# Fitting an antibody to an HMA domain

How can one binding site cover both oily and charged surfaces? On this HMA domain-containing protein, a helix bearing valine, methionine and leucine lies beside a strand and loop bearing glutamates. Burying nonpolar atoms is generally favorable, but polar groups that lose their water need new partners.

Target sequence: MEKVTFNIEGMHCGSCAVGIQMLTSQMDGVTSAEVTYEGKKGTFEYDPTKVKKEDIIKAIADLGYKASE

Starting antibody Fv: VH: EVQLVESGGGLVQPGGSLRLSCAASGFISDYDIDNWVRQAPGKGLEWVGEINSEGEGYTTHYAESVKGRFTISRDDSKNSLYLQMNSLKTEDTAVYYCAREDLYKDSYGRLIRGGMPWGQGTTVTVSS VL: DIVMTQTPLSLSVTPGQPASISCKSSQSDQLILLILLLNWVLQKPGQSPQRLIYEASKRDSGVPDRFSGSGSGTDFTLKISRVEAEDVGVYYCMQSMEGWTFGQGTKLEIK

Every structure and change in binding described here is computed, and none is measured. Numbering runs sequentially along each chain. Antibody residues carry the label VH (heavy chain) or VL (light chain), and unlabelled residues belong to the target. Each candidate is built on and compared with the current lead, initially the starting design.

## 1. VH E56Y

Q: What happens when a CDR-H2 glutamate becomes tyrosine, in VH E56Y?

A: The ranking stays about the same, so the lead stands. VH Glu56 rests against Thr36 and Tyr37 and hydrogen-bonds to the backbone of Tyr37 and Glu38. Tyrosine instead meets Ala17 and Val18 and hydrogen-bonds to Gln21. Other contacts shift too, and the gains and losses seem to cancel.

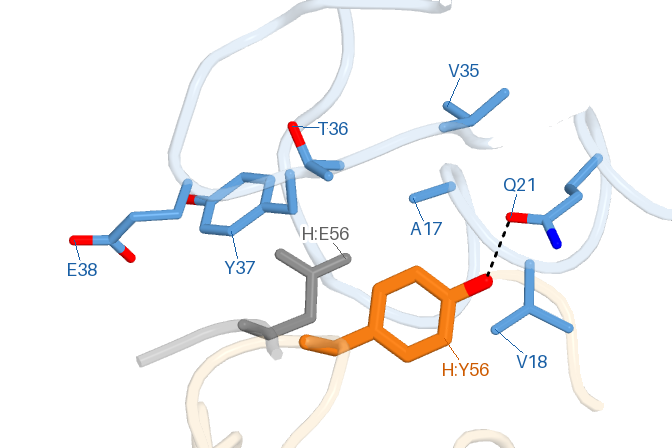
VH E56Y, with the old side chain gray, the new one orange and target residues, including Ala17, Gln21 and Tyr37, blue. Throughout, dashed lines are the polar contacts of just the one model drawn; the discussion ignores those that don't recur across predictions.

## 2. VH E56D and VL Q30S

Q: How do two shorter polar side chains, VH E56D and VL Q30S, fare?

A: Predicted binding hardly moves, and neither is kept. Aspartate preserves the glutamate's contacts but lies near the like charge of Glu38. In CDR-L1, VL Ser30 hydrogen-bonds to the Leu63 backbone, whereas the glutamine reaches Tyr65.

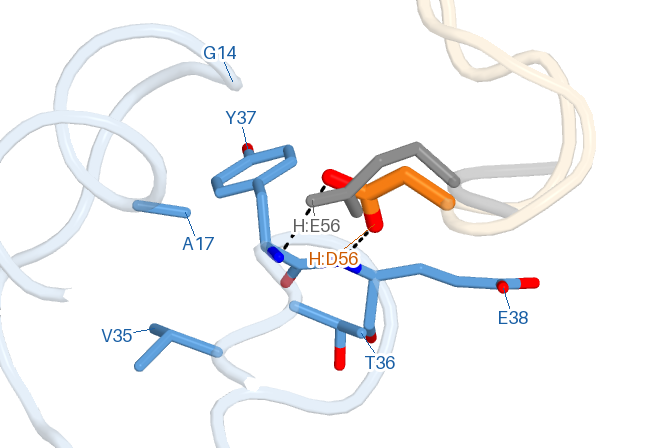
VH E56D beside target Thr36, Tyr37 and Glu38.

## 3. VH E56S and VL I32L

Q: What follows from pairing VH E56S with VL I32L?

A: The candidate ranks about level and is set aside. Serine gives up the glutamate's packing and hydrogen bonds, only grazing Glu38, while VL Leu32 retains Asp62 but loses Leu63. The contacts do not explain why these losses cost so little.

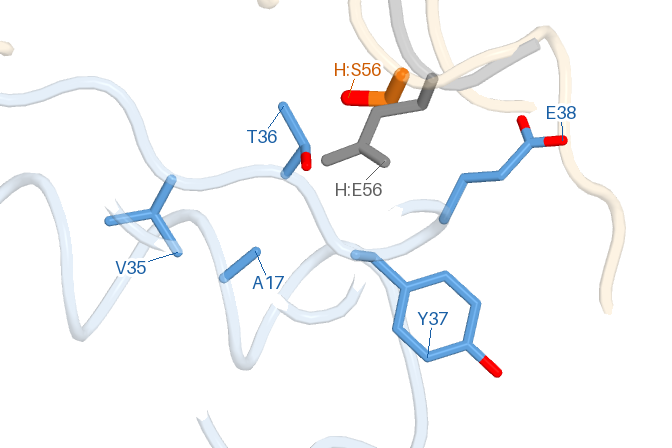
VH E56S with target Thr36, Tyr37 and Glu38.

## 4. VH Y108I

Q: Does removing a CDR-H3 ring through VH Y108I matter?

A: The predicted effect is neutral, and tyrosine stays. Its ring only brushes Thr31, and isoleucine finds no lasting partner, suggesting a peripheral position.

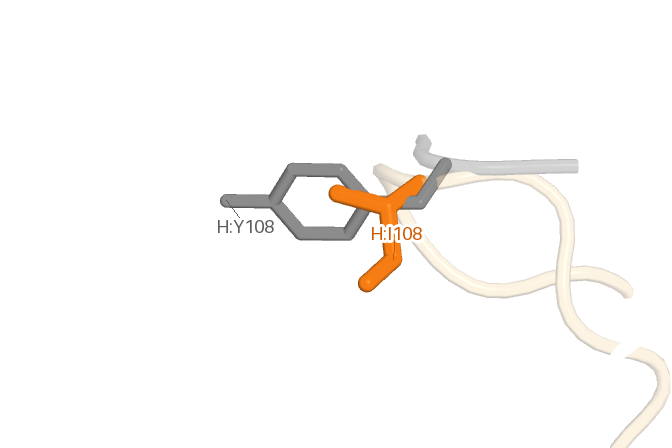
VH Y108I, with no target residue near enough to draw.

## 5. VH I33T

Q: What does a hydroxyl in CDR-H1, from VH I33T, do?

A: It leaves predicted binding much as it is, and the lead is unchanged. Isoleucine skims Gly14, Ser15 and Val18, while threonine makes no consistent contact. There is probably little to lose here.

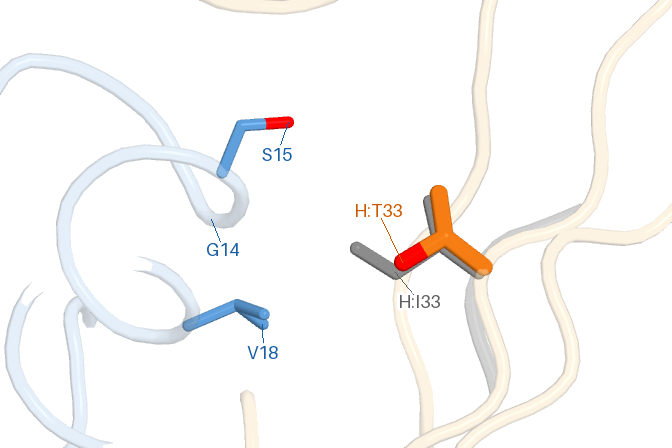
VH I33T near target Gly14, Ser15 and Val18.

## 6. VL S96T and VL M97Q

Q: How does CDR-L3 respond to VL S96T with VL M97Q?

A: The pair makes no clear difference to the ranking and is dropped. VL Thr96 keeps the serine's hydrogen bond to Ser15, which uses the antibody's backbone. VL Gln97, like the methionine, only grazes the area around Cys13 and Ser15.

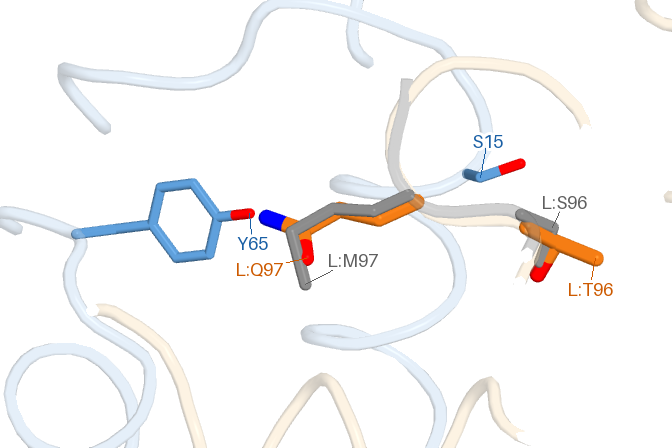
VL S96T and VL M97Q with target Ser15 and Tyr65.

## 7. VH L111Y

Q: What if a CDR-H3 leucine becomes aromatic, in VH L111Y?

A: This is a poorer predicted binder, so leucine stays. VH Leu111 nestles among Val18, Gln21 and Met22, its backbone hydrogen-bonding to Ser25 and Gln26. The ring may be too bulky for that niche, but its placement is too uncertain to confirm this.

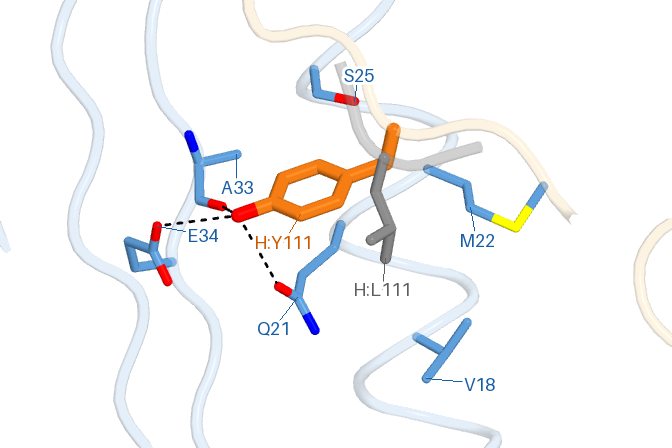
VH L111Y among target Val18, Gln21, Met22 and Ser25.

## 8. VH L103Y

Q: What does the same exchange do elsewhere in that loop, as VH L103Y?

A: The modelled interface improves, and this candidate becomes the current lead. Leucine contacts Val18, whereas tyrosine spans Val18 and Met22, although VH Arg113 loses its contact with Met22. Broader coverage of the nonpolar helix face is a plausible reason for the gain.

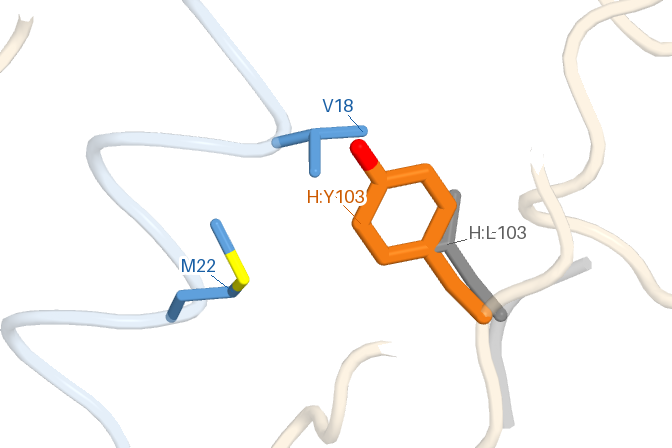
VH L103Y against target Val18 and Met22.

## 9. VH E56D

Q: How does VH E56D behave alone on the new lead?

A: It ranks about the same and is not adopted. Aspartate again keeps the packing and hydrogen bonds while sitting close to negatively charged Glu38. Either acid seems able to reach this stretch of target backbone.

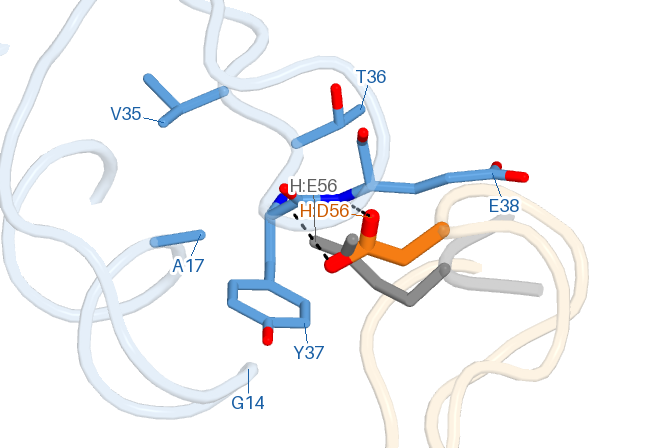
VH E56D alongside target Thr36, Tyr37 and Glu38.

## 10. VH G55R

Q: What comes of adding a long, positive side chain through VH G55R?

A: The mutation is predicted to boost binding and joins the lead. Glycine scarcely reaches Thr36, but arginine forms a salt bridge with Glu34 and a hydrogen bond to the Val35 backbone. Its charge and hydrogen-bond donors appear well matched to this acidic strand.

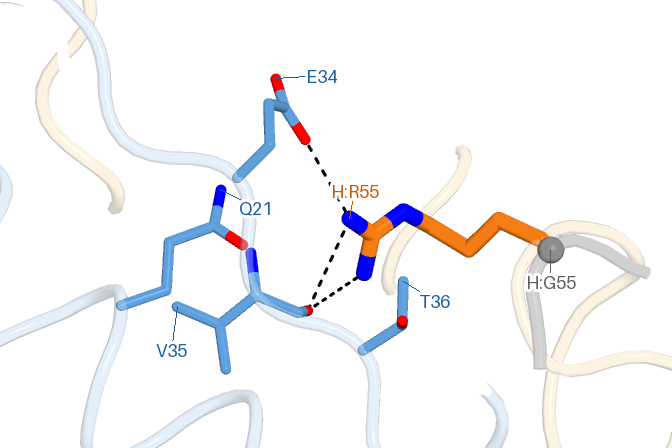
VH G55R with target Glu34, Val35 and Thr36.

## 11. VL L37F and VL M97L

Q: What is the effect of two nonpolar exchanges, VL L37F and VL M97L?

A: The candidate ranks higher, and both are carried forward. VL Leu37 only brushes Ser15, while phenylalanine lies against Ser15, Val18 and Gly19. VL Leu97 meets Ser15 and Cys16, where methionine has no stable contact. VL Leu36 also gains Gly19 and Leu23, though VL Gln30 loses its hydrogen bond to Tyr65. Closer packing along the helix probably helps, but neither mutation can be credited alone.

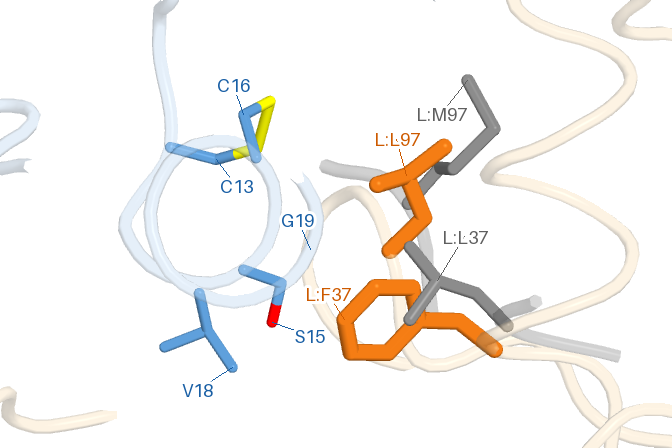
VL L37F and VL M97L by target Ser15, Cys16, Val18 and Gly19.

## 12. VH N52E

Q: Does another acid in CDR-H2, from VH N52E, change anything?

A: Predicted binding is essentially unchanged, so asparagine remains. Glutamate turns a glancing contact with Gly14 into a hydrogen bond to its backbone. The cost of stripping water from a carboxylate may offset that bond.

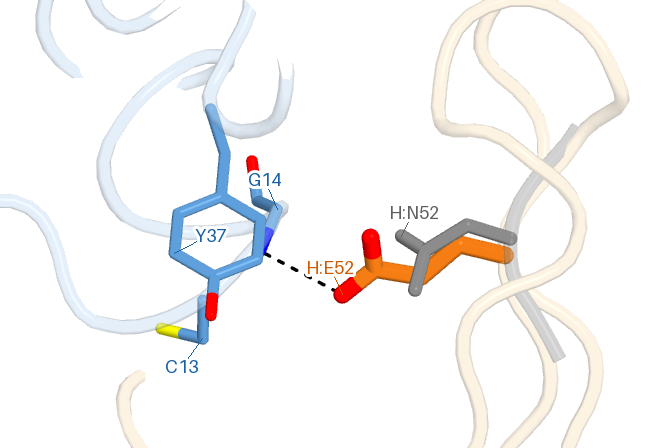
VH N52E near target Cys13, Gly14 and Tyr37.

## 13. VH R110H and VL S96Q

Q: Where does VH R110H combined with VL S96Q rank?

A: It roughly ties with the current lead, which stays. Histidine leans on Gln26 as arginine does, and VL Gln96 maintains the backbone hydrogen bond to Ser15. Both positions keep their roles, consistent with the tie.

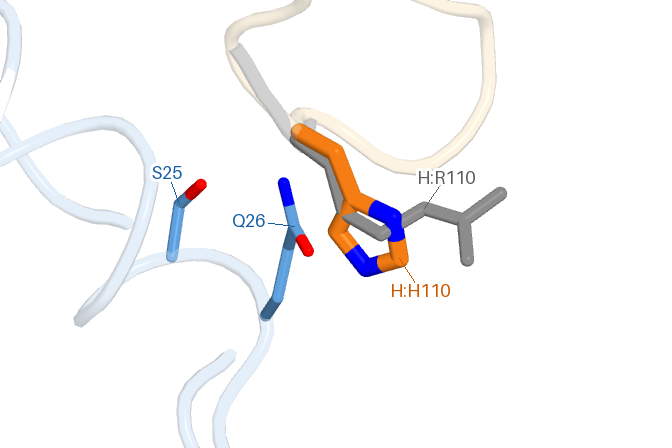
VH R110H beside target Ser25 and Gln26.

## 14. VH I112L and VL S96L

Q: What happens with two new leucines, VH I112L and VL S96L?

A: The predicted effect is positive, and both enter the lead. Their own contacts hardly explain it: VH Leu112 skims Met22 and Gln26, where isoleucine skims Gln26, and VL Leu96 loses the backbone hydrogen bond to Ser15. Elsewhere, VH Ile33 settles against Ser15 and VL Gln30 hydrogen-bonds to Tyr65 and the Leu63 backbone, while VL Phe37 leaves Val18. The benefit may be indirect and cannot be assigned to either mutation.

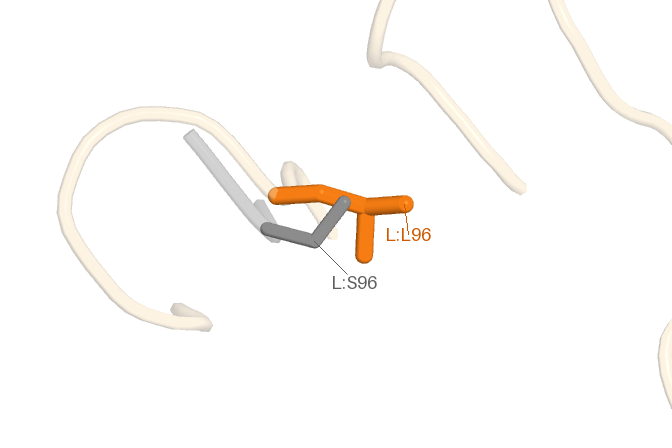
VL S96L, with no target residue close enough to show.

## 15. VH E56F and VL L36W

Q: How does the site receive two aromatic side chains, VH E56F and VL L36W?

A: The modelled interface deteriorates, and the pair is discarded. VH Phe56 abandons the glutamate's partners for Ala17, Val18 and Gln21. VL Trp36 keeps Met22 and Leu23 but trades Gly19 for Gln26. Despite some gains nearby, hydrogen bonds vanish from VH Tyr31 to Glu34, VH Arg55 to Val35 and VH Gly57 to Glu38. That wider disruption may be responsible, though the two mutations' effects cannot be separated.

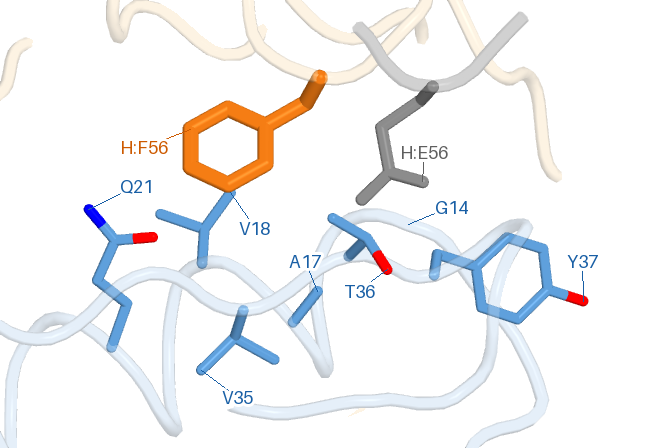
VH E56F with target Ala17, Val18, Gln21 and Tyr37.

## 16. VH Y31D

Q: What if a CDR-H1 tyrosine becomes aspartate, in VH Y31D?

A: This candidate ranks lower, so tyrosine is retained. VH Tyr31 hydrogen-bonds to Glu34, whereas aspartate merely grazes Val18 and Gln21. A short, negative side chain is probably ill suited to replace a donor facing a carboxylate.

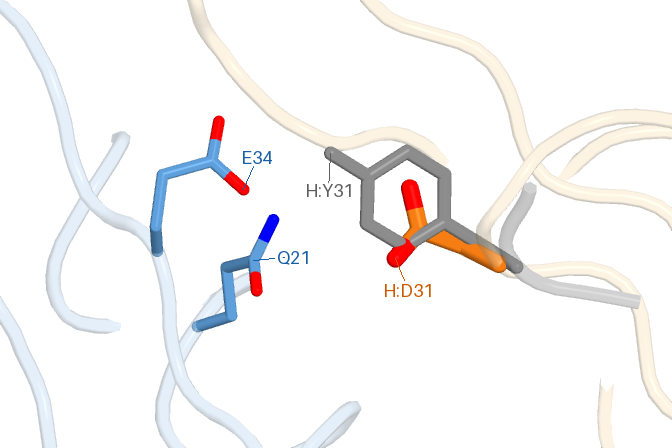
VH Y31D near target Gln21 and Glu34.

## 17. VH R55V

Q: How does a compact, branched side chain fare in VH R55V?

A: It is predicted to diminish binding, and arginine stays. The Glu34 salt bridge and the bond to the Val35 backbone disappear, leaving a faint touch on Thr36. Valine thus resembles the original glycine, supporting the inference that arginine's polar contacts matter.

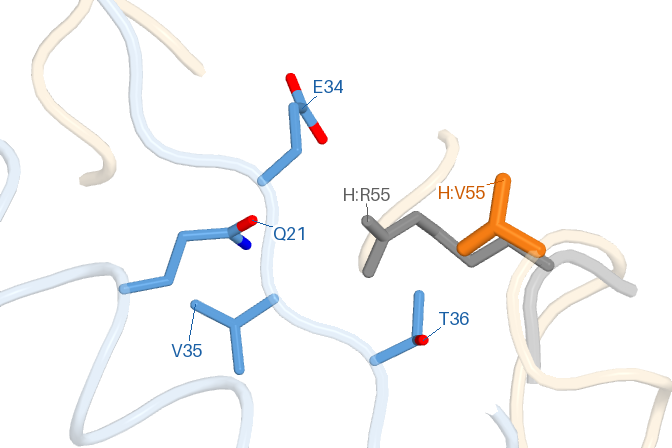
VH R55V beside target Glu34, Val35 and Thr36.

## 18. VH R110Y

Q: What does exchanging a charge for a ring do in VH R110Y?

A: The predicted effect is negative, and the lead holds. Tyrosine contacts Ser25 as well as arginine's partner Gln26, but VH Ile33 loses Ser15 and VL Glu98 loses Cys16. Those losses may outweigh the local gain. Charge alone is an unlikely explanation, since histidine is tolerated in candidate 13.

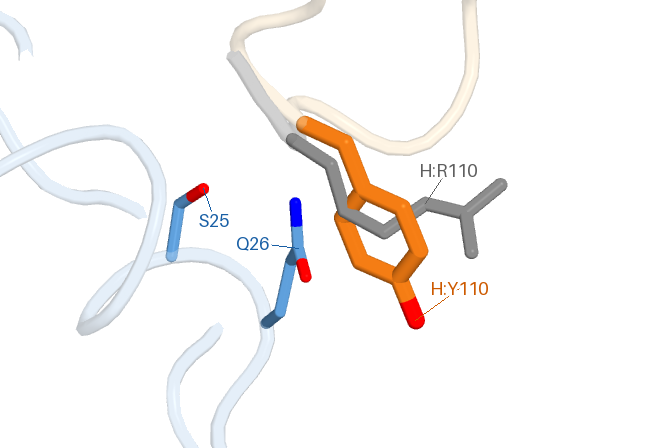
VH R110Y with target Ser25 and Gln26.

## What the predictions favor

The best design is candidate 14, a far better predicted binder than the start, with a confidently modelled interface. It carries VH G55R, L103Y and I112L, together with VL L37F, S96L and M97L.

Final sequence: VH: EVQLVESGGGLVQPGGSLRLSCAASGFISDYDIDNWVRQAPGKGLEWVGEINSEREGYTTHYAESVKGRFTISRDDSKNSLYLQMNSLKTEDTAVYYCAREDYYKDSYGRLLRGGMPWGQGTTVTVSS VL: DIVMTQTPLSLSVTPGQPASISCKSSQSDQLILLILFLNWVLQKPGQSPQRLIYEASKRDSGVPDRFSGSGSGTDFTLKISRVEAEDVGVYYCMQLLEGWTFGQGTKLEIK

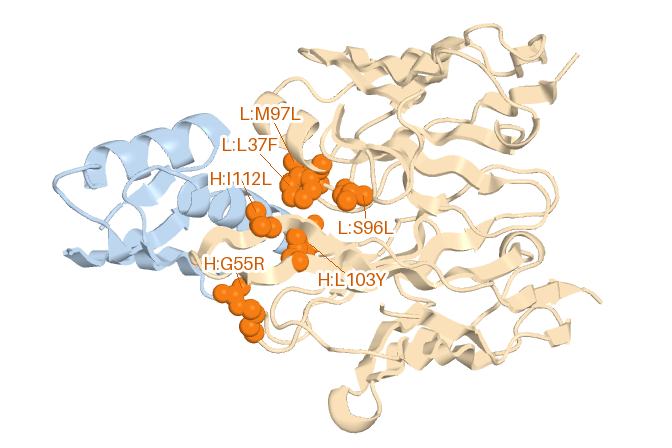
The final complex, with the target pale blue, the antibody pale orange and side chains that differ from the start as orange spheres.

Along the helix from Ser15 to Leu23, the predictions favor nonpolar and aromatic side chains sized to their positions. VH Tyr103 and VH Leu111 cover Val18 and Met22, while VL Leu33, VL Leu36, VL Phe37 and VL Leu97 extend the packing. The last two are supported only as a pair, as are VH Leu112 and VL Leu96.

At the acidic strand, they favor long hydrogen-bond donors and positive charge, with VH Tyr31, VH Arg55 and VH Lys105 converging on Glu34. Neighboring VH Glu56 is more forgiving, tolerating aspartate, serine or tyrosine.

They argue against tyrosine in place of VH Arg110 or VH Leu111, against combining VH Phe56 with VL Trp36, and against replacing VH Tyr31 or VH Arg55 with short side chains that leave Glu34 with fewer partners.